Substitutions in an antibody Fv designed against a fibronectin type-III domain

Our target is a fibronectin type-III domain-containing protein from Jejuia pallidilutea.

Target sequence: MIFEWEASEIAESYTVFVTNLVDGTSIQQDSNEDKIGIVLDRATPYAWYVVSKRGTVTAESETWKFYNSGPGVETHAPFPATINAPAMAASVNSGNVTLRWTGSDVDNDIASYDVYLGTNNNPDIHAADVTASALNVSVTSGTIYYWKIVTKDAVGNTSMSGIFQFRVL

Starting Fv: VH: EVQLVQSGAEVKKPGASVKVSCKASGYTFTDHPMSWVRQAPGQRLEWMGYIFIKTGHTKYNEKFTGRVTITRDTSASTAYMELSSLRSEDTAVYYCARDGEDDGGDTIGIFAYWGQGTLVTVSS VL: DIQMTQSPSSLSASVGDRVTITCRASQDTYQVLNWYQQKPGKAPKLLLYYDDELASGVPSRFSGSGSGTDYTLTISSLQPEDFATYFCQQPYSGPLTFGGGTKVEIK

The predicted pose of the binder on its target:
Amino acid sequence: MIFEWEASEIAESYTVFVTNLVDGTSIQQDSNEDKIGIVLDRATPYAWYVVSKRGTVTAESETWKFYNSGPGVETHAPFPATINAPAMAASVNSGNVTLRWTGSDVDNDIASYDVYLGTNNNPDIHAADVTASALNVSVTSGTIYYWKIVTKDAVGNTSMSGIFQFRVL
Amino acid sequence: EVQLVQSGAEVKKPGASVKVSCKASGYTFTDHPMSWVRQAPGQRLEWMGYIFIKTGHTKYNEKFTGRVTITRDTSASTAYMELSSLRSEDTAVYYCARDGEDDGGDTIGIFAYWGQGTLVTVSS
Amino acid sequence: DIQMTQSPSSLSASVGDRVTITCRASQDTYQVLNWYQQKPGKAPKLLLYYDDELASGVPSRFSGSGSGTDYTLTISSLQPEDFATYFCQQPYSGPLTFGGGTKVEIK
């Protein structure tokens, strides 16, 4: 994959950051030019940005997302779900809380989600093959919950959200 | 304005097949799945399956396994449902239905937009 | 498959009445439940999704409540245009399933 960006007149060098959105692994590479080639996994969504440098001064670009399809690939993994509610580290009332998220996919073929929810920071599956993008769950006062969403498309590709947490009052 | 316009009513004999069309307008056809739902006279709505328009992948209710085929033609913004080996109990109104609301409705199973329905009568 | 059971199957009411329709799922749907209105010869119209979320253009006299397996559609003051059949539908997991309907008739 060739990455290209607009050169800065004052920049002496660049660092390109590339993140695999399926497994969260990152690649960081330096360049003295306004482009760089990086070998990426096929059929995988990526996010990237560039840091331009001059001495000790740096500036970050916006973050771009793309799908590295490669030759002969017709399907793409979904983007990680965006966690809408509860917000990271939010406090919520006891009794019930509605988990809300948004899935996206360049193929528009998200089939279902697996919802993980628990009281340790590596939560277990709570509900499998949910077709909705919301779920109301019972919660216990004085407890911190951790949760994440695994998004699944029609052909079996998956992606994971980050792990979010909330505290029940 | 989102519109789903279906083909006209059909009369069929047992053992025949029927193919109902659903032409979409007012939105990007490839951005939303299309479901097919039927309703026999005086009966509940029955989900038959859906198609992901962009990829062509389908999921069917196992009740109809082997008899239903859902397809689309993206250049014509049209989805199709074909039901084979028709029986008298297949007499129903057949609807196409699109998921989601206009403002970022991205969830499966919320049928905000429906076609007008196509009556299929199976009689011997 | 998640079975949806509505009650009553029909009811008679007058304009201005408060109407309550219930839907029971065969298992917890976690407040992931939709309601539709259908008039004779017409396609269903979405009223509520995810229990209490009002669909675009739907009057506020329609409301939803419930949890677990039991859900209720309420019409706070019945209007002449509300005489129709009402269906619940679960979008929680496949296959997507609908209730048998409740017909609301003029008294």
């Amino acid at each position: 994959m060739i990455f290209e960006w607009e050169a800065s007149e004052i920049a002496e060098s660049y660092t390109v950051f590339v993140t695999n959105l399926v497994d969260g692994t990152s690649i960081q590479q330096d360049s003295n030019e306004d482009k760089i080639g990086i070998v990426l996994d096929r059929a995988t969504p990526y996010a990237w940005y560039v840091v331009s440098k001059r001495g000790t001064v740096t500036a970050e670009s916006e973050t771009w997302k793309f799908y590295n399809s490669g030759p002969g690939v017709e399907t793409h993994a979904p983007f990680p779900a965006t966690i809408n509610a509860p917000a990271m580290a939010a406090s919520v009332n006891s009794g019930n809380v509605t988990l809300r998220w948004t899935g996206s996919d360049v193929d528009n073929d998200i089939a279902s989600y697996d919802v993980y929810l628990g009281t340790n920071n590596n939560p277990d599956i709570h509900a499998a093959d949910v077709t909705a993008s919301a779920l109301n769950v019972s919660v216990t006062s004085g407890t911190i919950y951790y949760w994440k969403i695994v998004t699944k498309d029609a052909v079996g590709n998956t992606s994971m959200s980050g792990i979010f947490q909330f505290r029940v009052l | 304005e989102v519109q789903l316009v279906q083909s006209g009513a059909e009369v069929k004999k047992p053992g025949a097949s029927v193919k109902v069309s659903c032409k979409a307008s007012g939105y990007t056809f490839t951005d939303h799945p299309m479901s097919w739902v039927r309703q026999a006279p005086g009966q509940r709505l029955e989900w038959m399956g859906y198609i992901f328009i962009k990829t062509g992948h389908t999921k069917y209710n196992e009740k109809f396994t082997g008899r239903v085929t859902i397809t689309r033609d993206t250049s014509a913004s049209t989805a199709y449902m074909e039901l084979s080996s028709l029986r008298s109990e297949d007499t129903a109104v057949y609807y196409c239905a699109r998921d989601g609301e206009d403002d970022g409705g991205d969830t499966i199973g919320i049928f905000a937009y429906w076609g007008q329905g196509t009556l299929v009568t199976v009689s011997s | 498959d998640i079975q949806m059971t509505q009650s009553p199957s029909s009811l008679s009411a007058s304009v201005g009445d408060r109407v309550t329709i219930t839907c029971r799922a065969s298992q917890d749907t976690y407040q992931v439940l939709n309601w539709y209105q259908q008039k004779p010869g017409k396609a269903p119209k979405l009223l509520l999704y995810y229990d209490d979320e009002l669909a675009s253009g739907v009057p506020s006299r329609f409301s939803g409540s419930g949890s677990g397996t039991d859900y209720t559609l309420t019409i706070s003051s019945l209007q002449p245009e509300d005489f129709a059949t009402y269906f619940c539908q679960q979008p929680y997991s496949g296959p997507l399933t609908f209730g048998g309907g409740t017909k609301v008739e003029i008294k």

Every structure and outcome here is a model's prediction, and none comes from an experiment.

Step 1. Following L:Y30M/L:Y50G, the target is predicted to be bound far worse than by the parent, our best design so far. (H: and L: mark the binder's heavy and light chains, each numbered sequentially; unprefixed residues are the target's.) In the parent, L:Y30 in CDR-L1 rests on L135 and pairs backbones with N136, while L:Y50 in CDR-L2 covers A132 and A134 and hydrogen-bonds to the S133 backbone. With both rings gone, no reliable pose emerges.

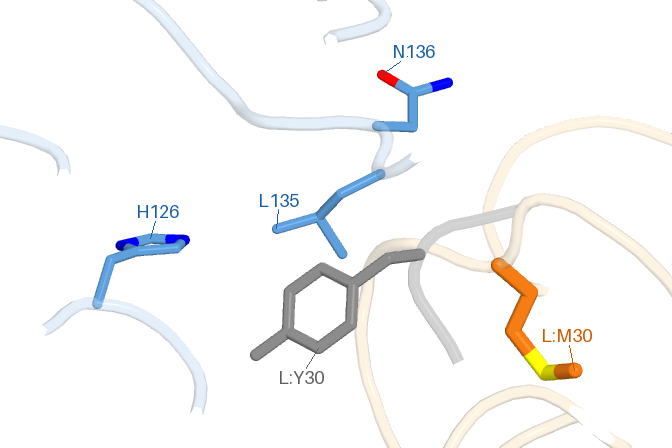
L:Y30M beside target H126, L135 and N136, with the old side chain gray, the new one orange and the target's residues blue. These views use one predicted model apiece and draw its polar contacts as dashes; the discussion ignores those that don't recur across predictions.

Step 2. H:F52R, in CDR-H2, strongly disfavors predicted binding. The phenylalanine lies against D109, I110, A111 and A154, and with arginine the model cannot place the binder with confidence. Despite the nearby aspartate, this largely nonpolar patch seems to suit a ring better than a flexible, charged chain.

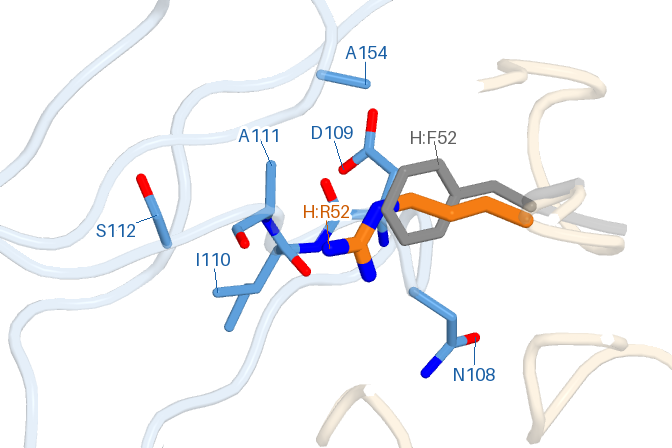
H:F52R laid onto the parent's pose, near target D109, I110, A111 and A154.

Step 3. Here L:Y30W/L:Y50W sharply lowers predicted binding. The tyrosines' contacts along A132 to N136 give way to an uncertain pose. Tryptophan is bulkier and lacks the hydroxyl, so being aromatic is evidently not enough at one or both positions.

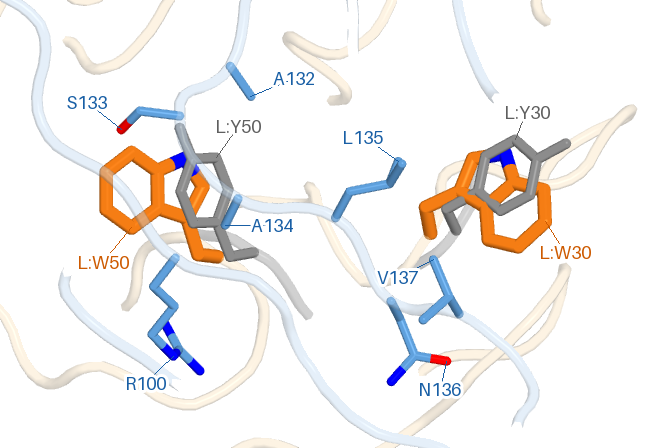
L:Y30W/L:Y50W with target R100 and A132 through V137.

Step 4. It would seem that H:I108D/L:E53G leaves predicted affinity far lower. H:I108 in CDR-H3 packs against T131, and L:E53 in CDR-L2 forms a salt bridge with R100. We put a charge at a packing contact and remove one from an ion pair, and the pose becomes unreliable. Either could be responsible.

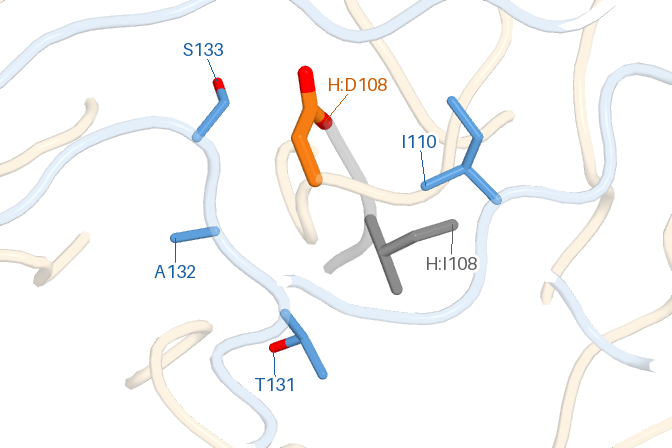
H:I108D near target I110, T131, A132 and S133.

Step 5. For L:Y50P/L:Y92M, predicted binding is much lower. L:Y92 in CDR-L3 lies on V130 and L135 and hydrogen-bonds through its backbone to T131. Methionine could in principle keep those bonds, but proline cannot reproduce the L:Y50 ring and may distort its loop. With no trustworthy pose, we cannot separate the effects.

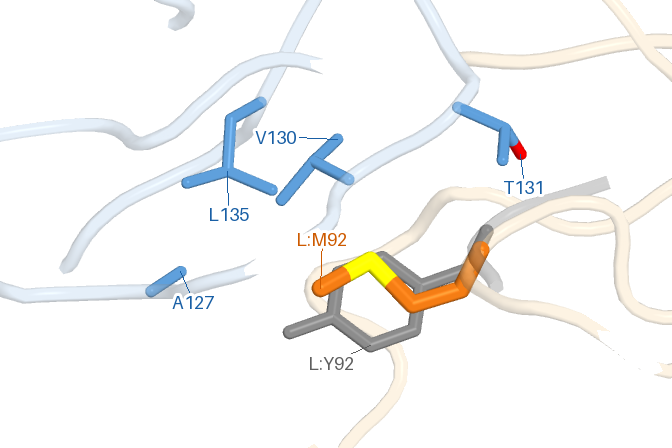
L:Y92M beside target A127, V130, T131 and L135.

Step 6. Following H:D102Y/L:Y92L, the target is expected to be bound better, and this becomes our parent. Leucine gives up L135 but keeps V130 and the backbone bonds to T131, and H:I108 gains its own backbone pairing with T131. Position H:102, in CDR-H3, has no persistent target contact before or after. The added pairing may help, but we cannot credit either substitution alone.

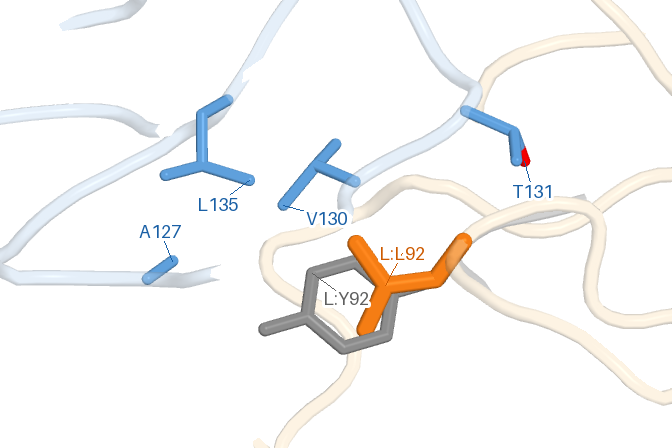
L:Y92L beside target A127, V130, T131 and L135.

Step 7. L:Y30F/L:S93R strongly disfavors computed binding. L:Y30 loses only its hydroxyl, while L:S93 in CDR-L3, which just grazes D129 and T131, becomes long and positive. No dependable pose results. The parent's contacts offer little explanation, since L:Y30 bonds to N136 through its backbone.

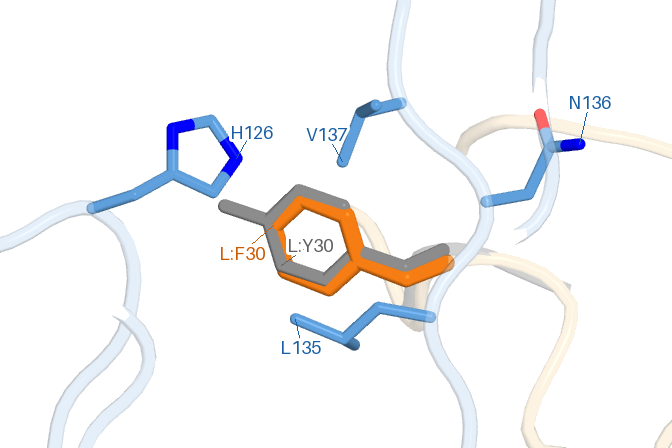
L:Y30F beside target H126, L135, N136 and V137.

Step 8. Here H:F52I/L:L92Y greatly lowers predicted binding, leaving the pose uncertain. Tyrosine at L:92 was compatible with the V130 and T131 contacts in the starting design, so suspicion falls mainly on H:F52I. Isoleucine is hydrophobic, but its branched shape may not cover I110, A111 and A154 as a flat ring does.

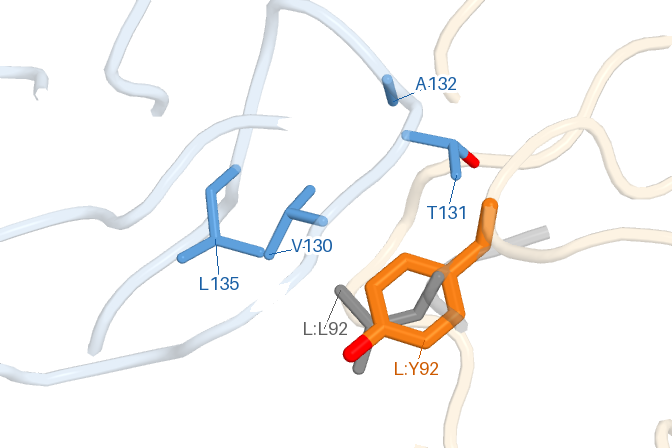
L:L92Y near target V130, T131, A132 and L135.

Step 9. It would seem that L:P91F leaves predicted affinity far higher, and we carry it forward. This CDR-L3 position keeps its backbone bond to T131, and the new ring packs onto A132. H:I108 adds a backbone hydrogen bond to T131, and L:Y30 now lies against N136 and V137. Hydrogen bonds are also lost, from H:K54 to N108, H:D106 to G103 and L:Q31 to N136. The extra packing plausibly outweighs them.

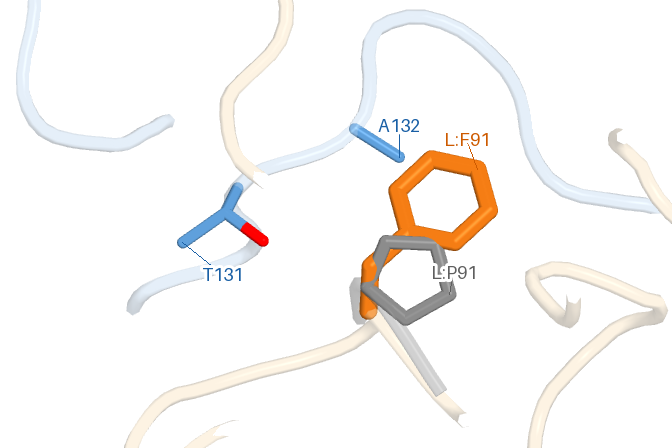
L:P91F with target T131 and A132.

Step 10. For H:F52Q/L:F91Y, modelled binding is far lower. Tyrosine at L:91 preserves the T131 and A132 contacts, but glutamine at H:52 only brushes N108 and I110. Its neighbors let go too: H:K54 loses V106 and D107, and H:T55 loses D109. That points to H:F52 as a support for the CDR-H2 contacts, though the tyrosine may also cost something.

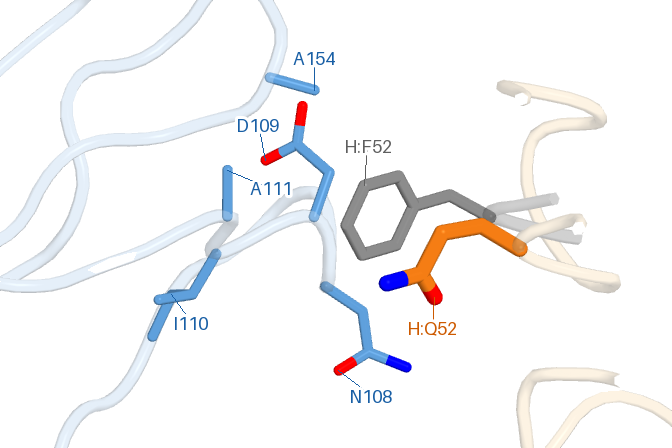
H:F52Q near target N108, D109, I110, A111 and A154.

Step 11. Following H:F52Y, the target is predicted to be bound far worse. The ring still meets D109, I110 and A154, and even gains a hydrogen bond to the I110 backbone. But it loses A111, and H:I108 stops packing on T131. Accommodating the hydroxyl perhaps shifts the fit, so a new hydrogen bond need not be a net gain.

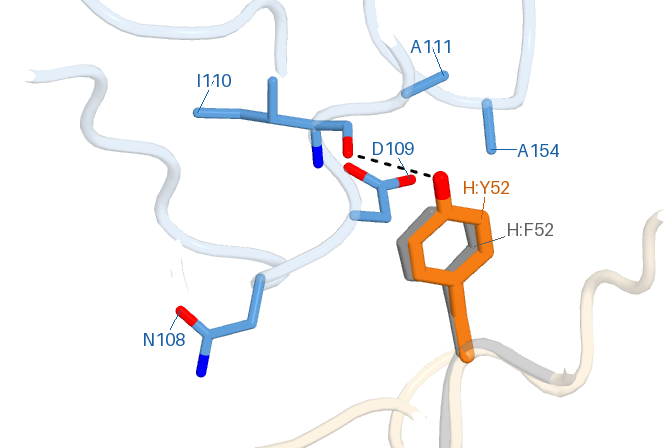
H:F52Y near target N108, D109, I110, A111 and A154.

Step 12. L:Y50A/L:F91Q heavily disfavors predicted binding. Alanine keeps none of the tyrosine's hold on A132, S133 and A134, and L:Y30 slips off V137. Glutamine at L:91 still bonds to T131 and touches A132. The clearest loss is at L:50, although we have also removed the ring that helped in step 9.

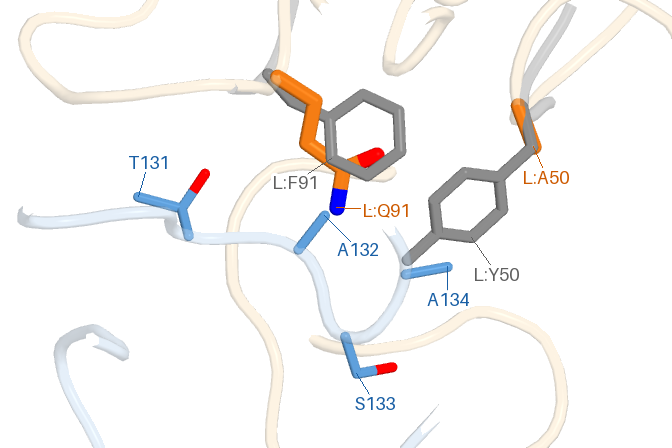
L:Y50A/L:F91Q with target T131 through A134.

Step 13. Here H:D99A/L:S93R raises predicted binding, giving us a new parent. Where serine hardly reached the target, arginine hydrogen-bonds to the A128 backbone and lies against D129, whose negative charge should suit it. Position H:99, in CDR-H3, makes no lasting contact either way, but could act indirectly. The gain comes despite lost packing of H:T55 on D107 and H:D106 on G103, and a lost backbone pairing of H:I108 with T131. Looking back, L:Y30F becomes the likelier problem in step 7, though that parent differed.

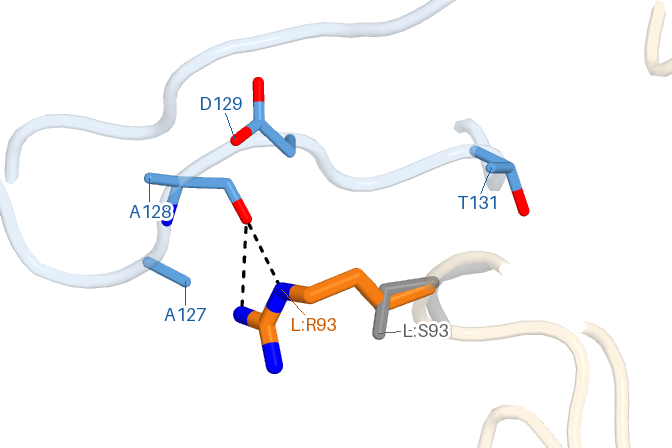
L:S93R beside target A127, A128, D129 and T131.

Step 14. It would seem that H:G104K/L:L92T leaves predicted affinity lower. At H:104 in CDR-H3, lysine, like glycine, only skims W101, T102 and S133, and it brings a positive charge near R100. Threonine keeps the T131 backbone pairing but loses V130, and L:R93 comes off D129. New packing of H:T55 on D107 and L:Y30 on A127 apparently does not compensate.

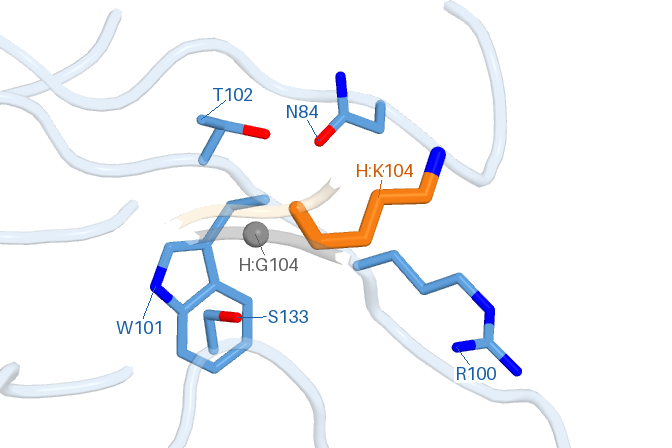
H:G104K near target N84, R100, W101, T102 and S133.

Step 15. For L:L92Y/L:R93W, predicted binding is lower. Tyrosine keeps V130 and the T131 pairing and adds A127 and L135, while L:Y30 loses H126. Tryptophan still lies on D129, but gives up arginine's charge and its bond to A128. Those losses may matter more than the broader packing.

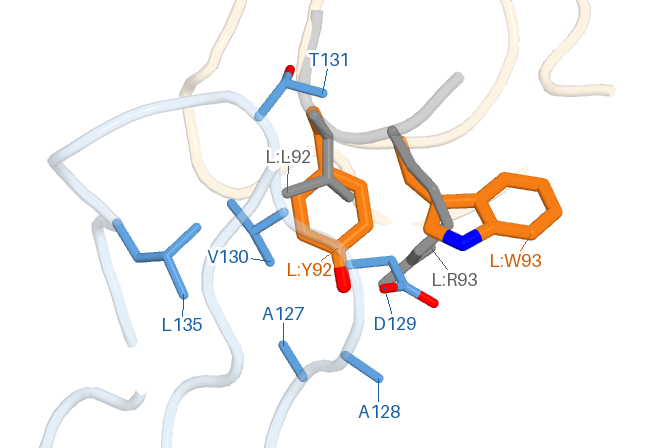
L:L92Y/L:R93W with target A127 through T131 and L135.

Our best design is therefore the one from step 13, carrying H:D99A/H:D102Y/L:P91F/L:Y92L/L:S93R. It has a confidently modelled interface and is predicted to bind far better than the start.

Final Fv: VH: EVQLVQSGAEVKKPGASVKVSCKASGYTFTDHPMSWVRQAPGQRLEWMGYIFIKTGHTKYNEKFTGRVTITRDTSASTAYMELSSLRSEDTAVYYCARAGEYDGGDTIGIFAYWGQGTLVTVSS VL: DIQMTQSPSSLSASVGDRVTITCRASQDTYQVLNWYQQKPGKAPKLLLYYDDELASGVPSRFSGSGSGTDYTLTISSLQPEDFATYFCQQFLRGPLTFGGGTKVEIK

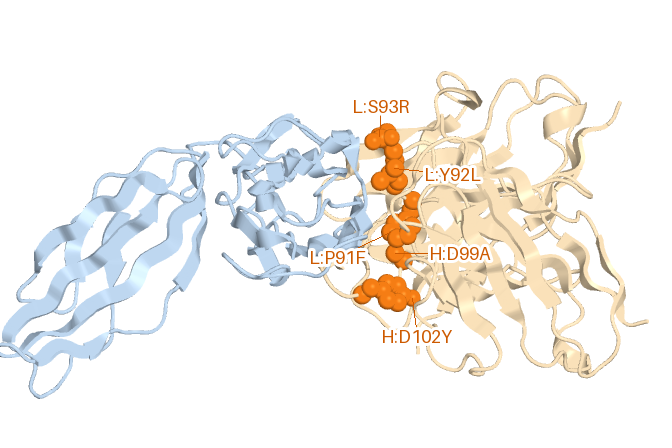
The final complex, with the target pale blue, the binder pale orange and the side chains that differ from the start as orange spheres.

So what does this target want? The predictions favor a binder that covers A128 to V137 with rings and backbone hydrogen bonds. That means phenylalanine at L:91 on A132, the clearest single gain, and tyrosines at L:30, along L135 to V137, and L:50, over A132 to A134. They also favor leucine at L:92 on V130 and arginine at L:93 by A128 and D129, although these arrived together with H:D102Y and H:D99A, respectively. From CDR-H3, H:D103 and H:D106 hydrogen-bond to S133.

At the patch formed by D109, I110, A111 and A154, the predictions favor phenylalanine at H:52, with H:K54, H:T55 and H:H57 making contacts around it. They argue against charged, polar or branched replacements there, even tyrosine. They also argue against replacing L:Y30 or L:Y50, though those were only changed in paired substitutions, and against counting on an extra hydrogen bond or a larger side chain when existing contacts are the price.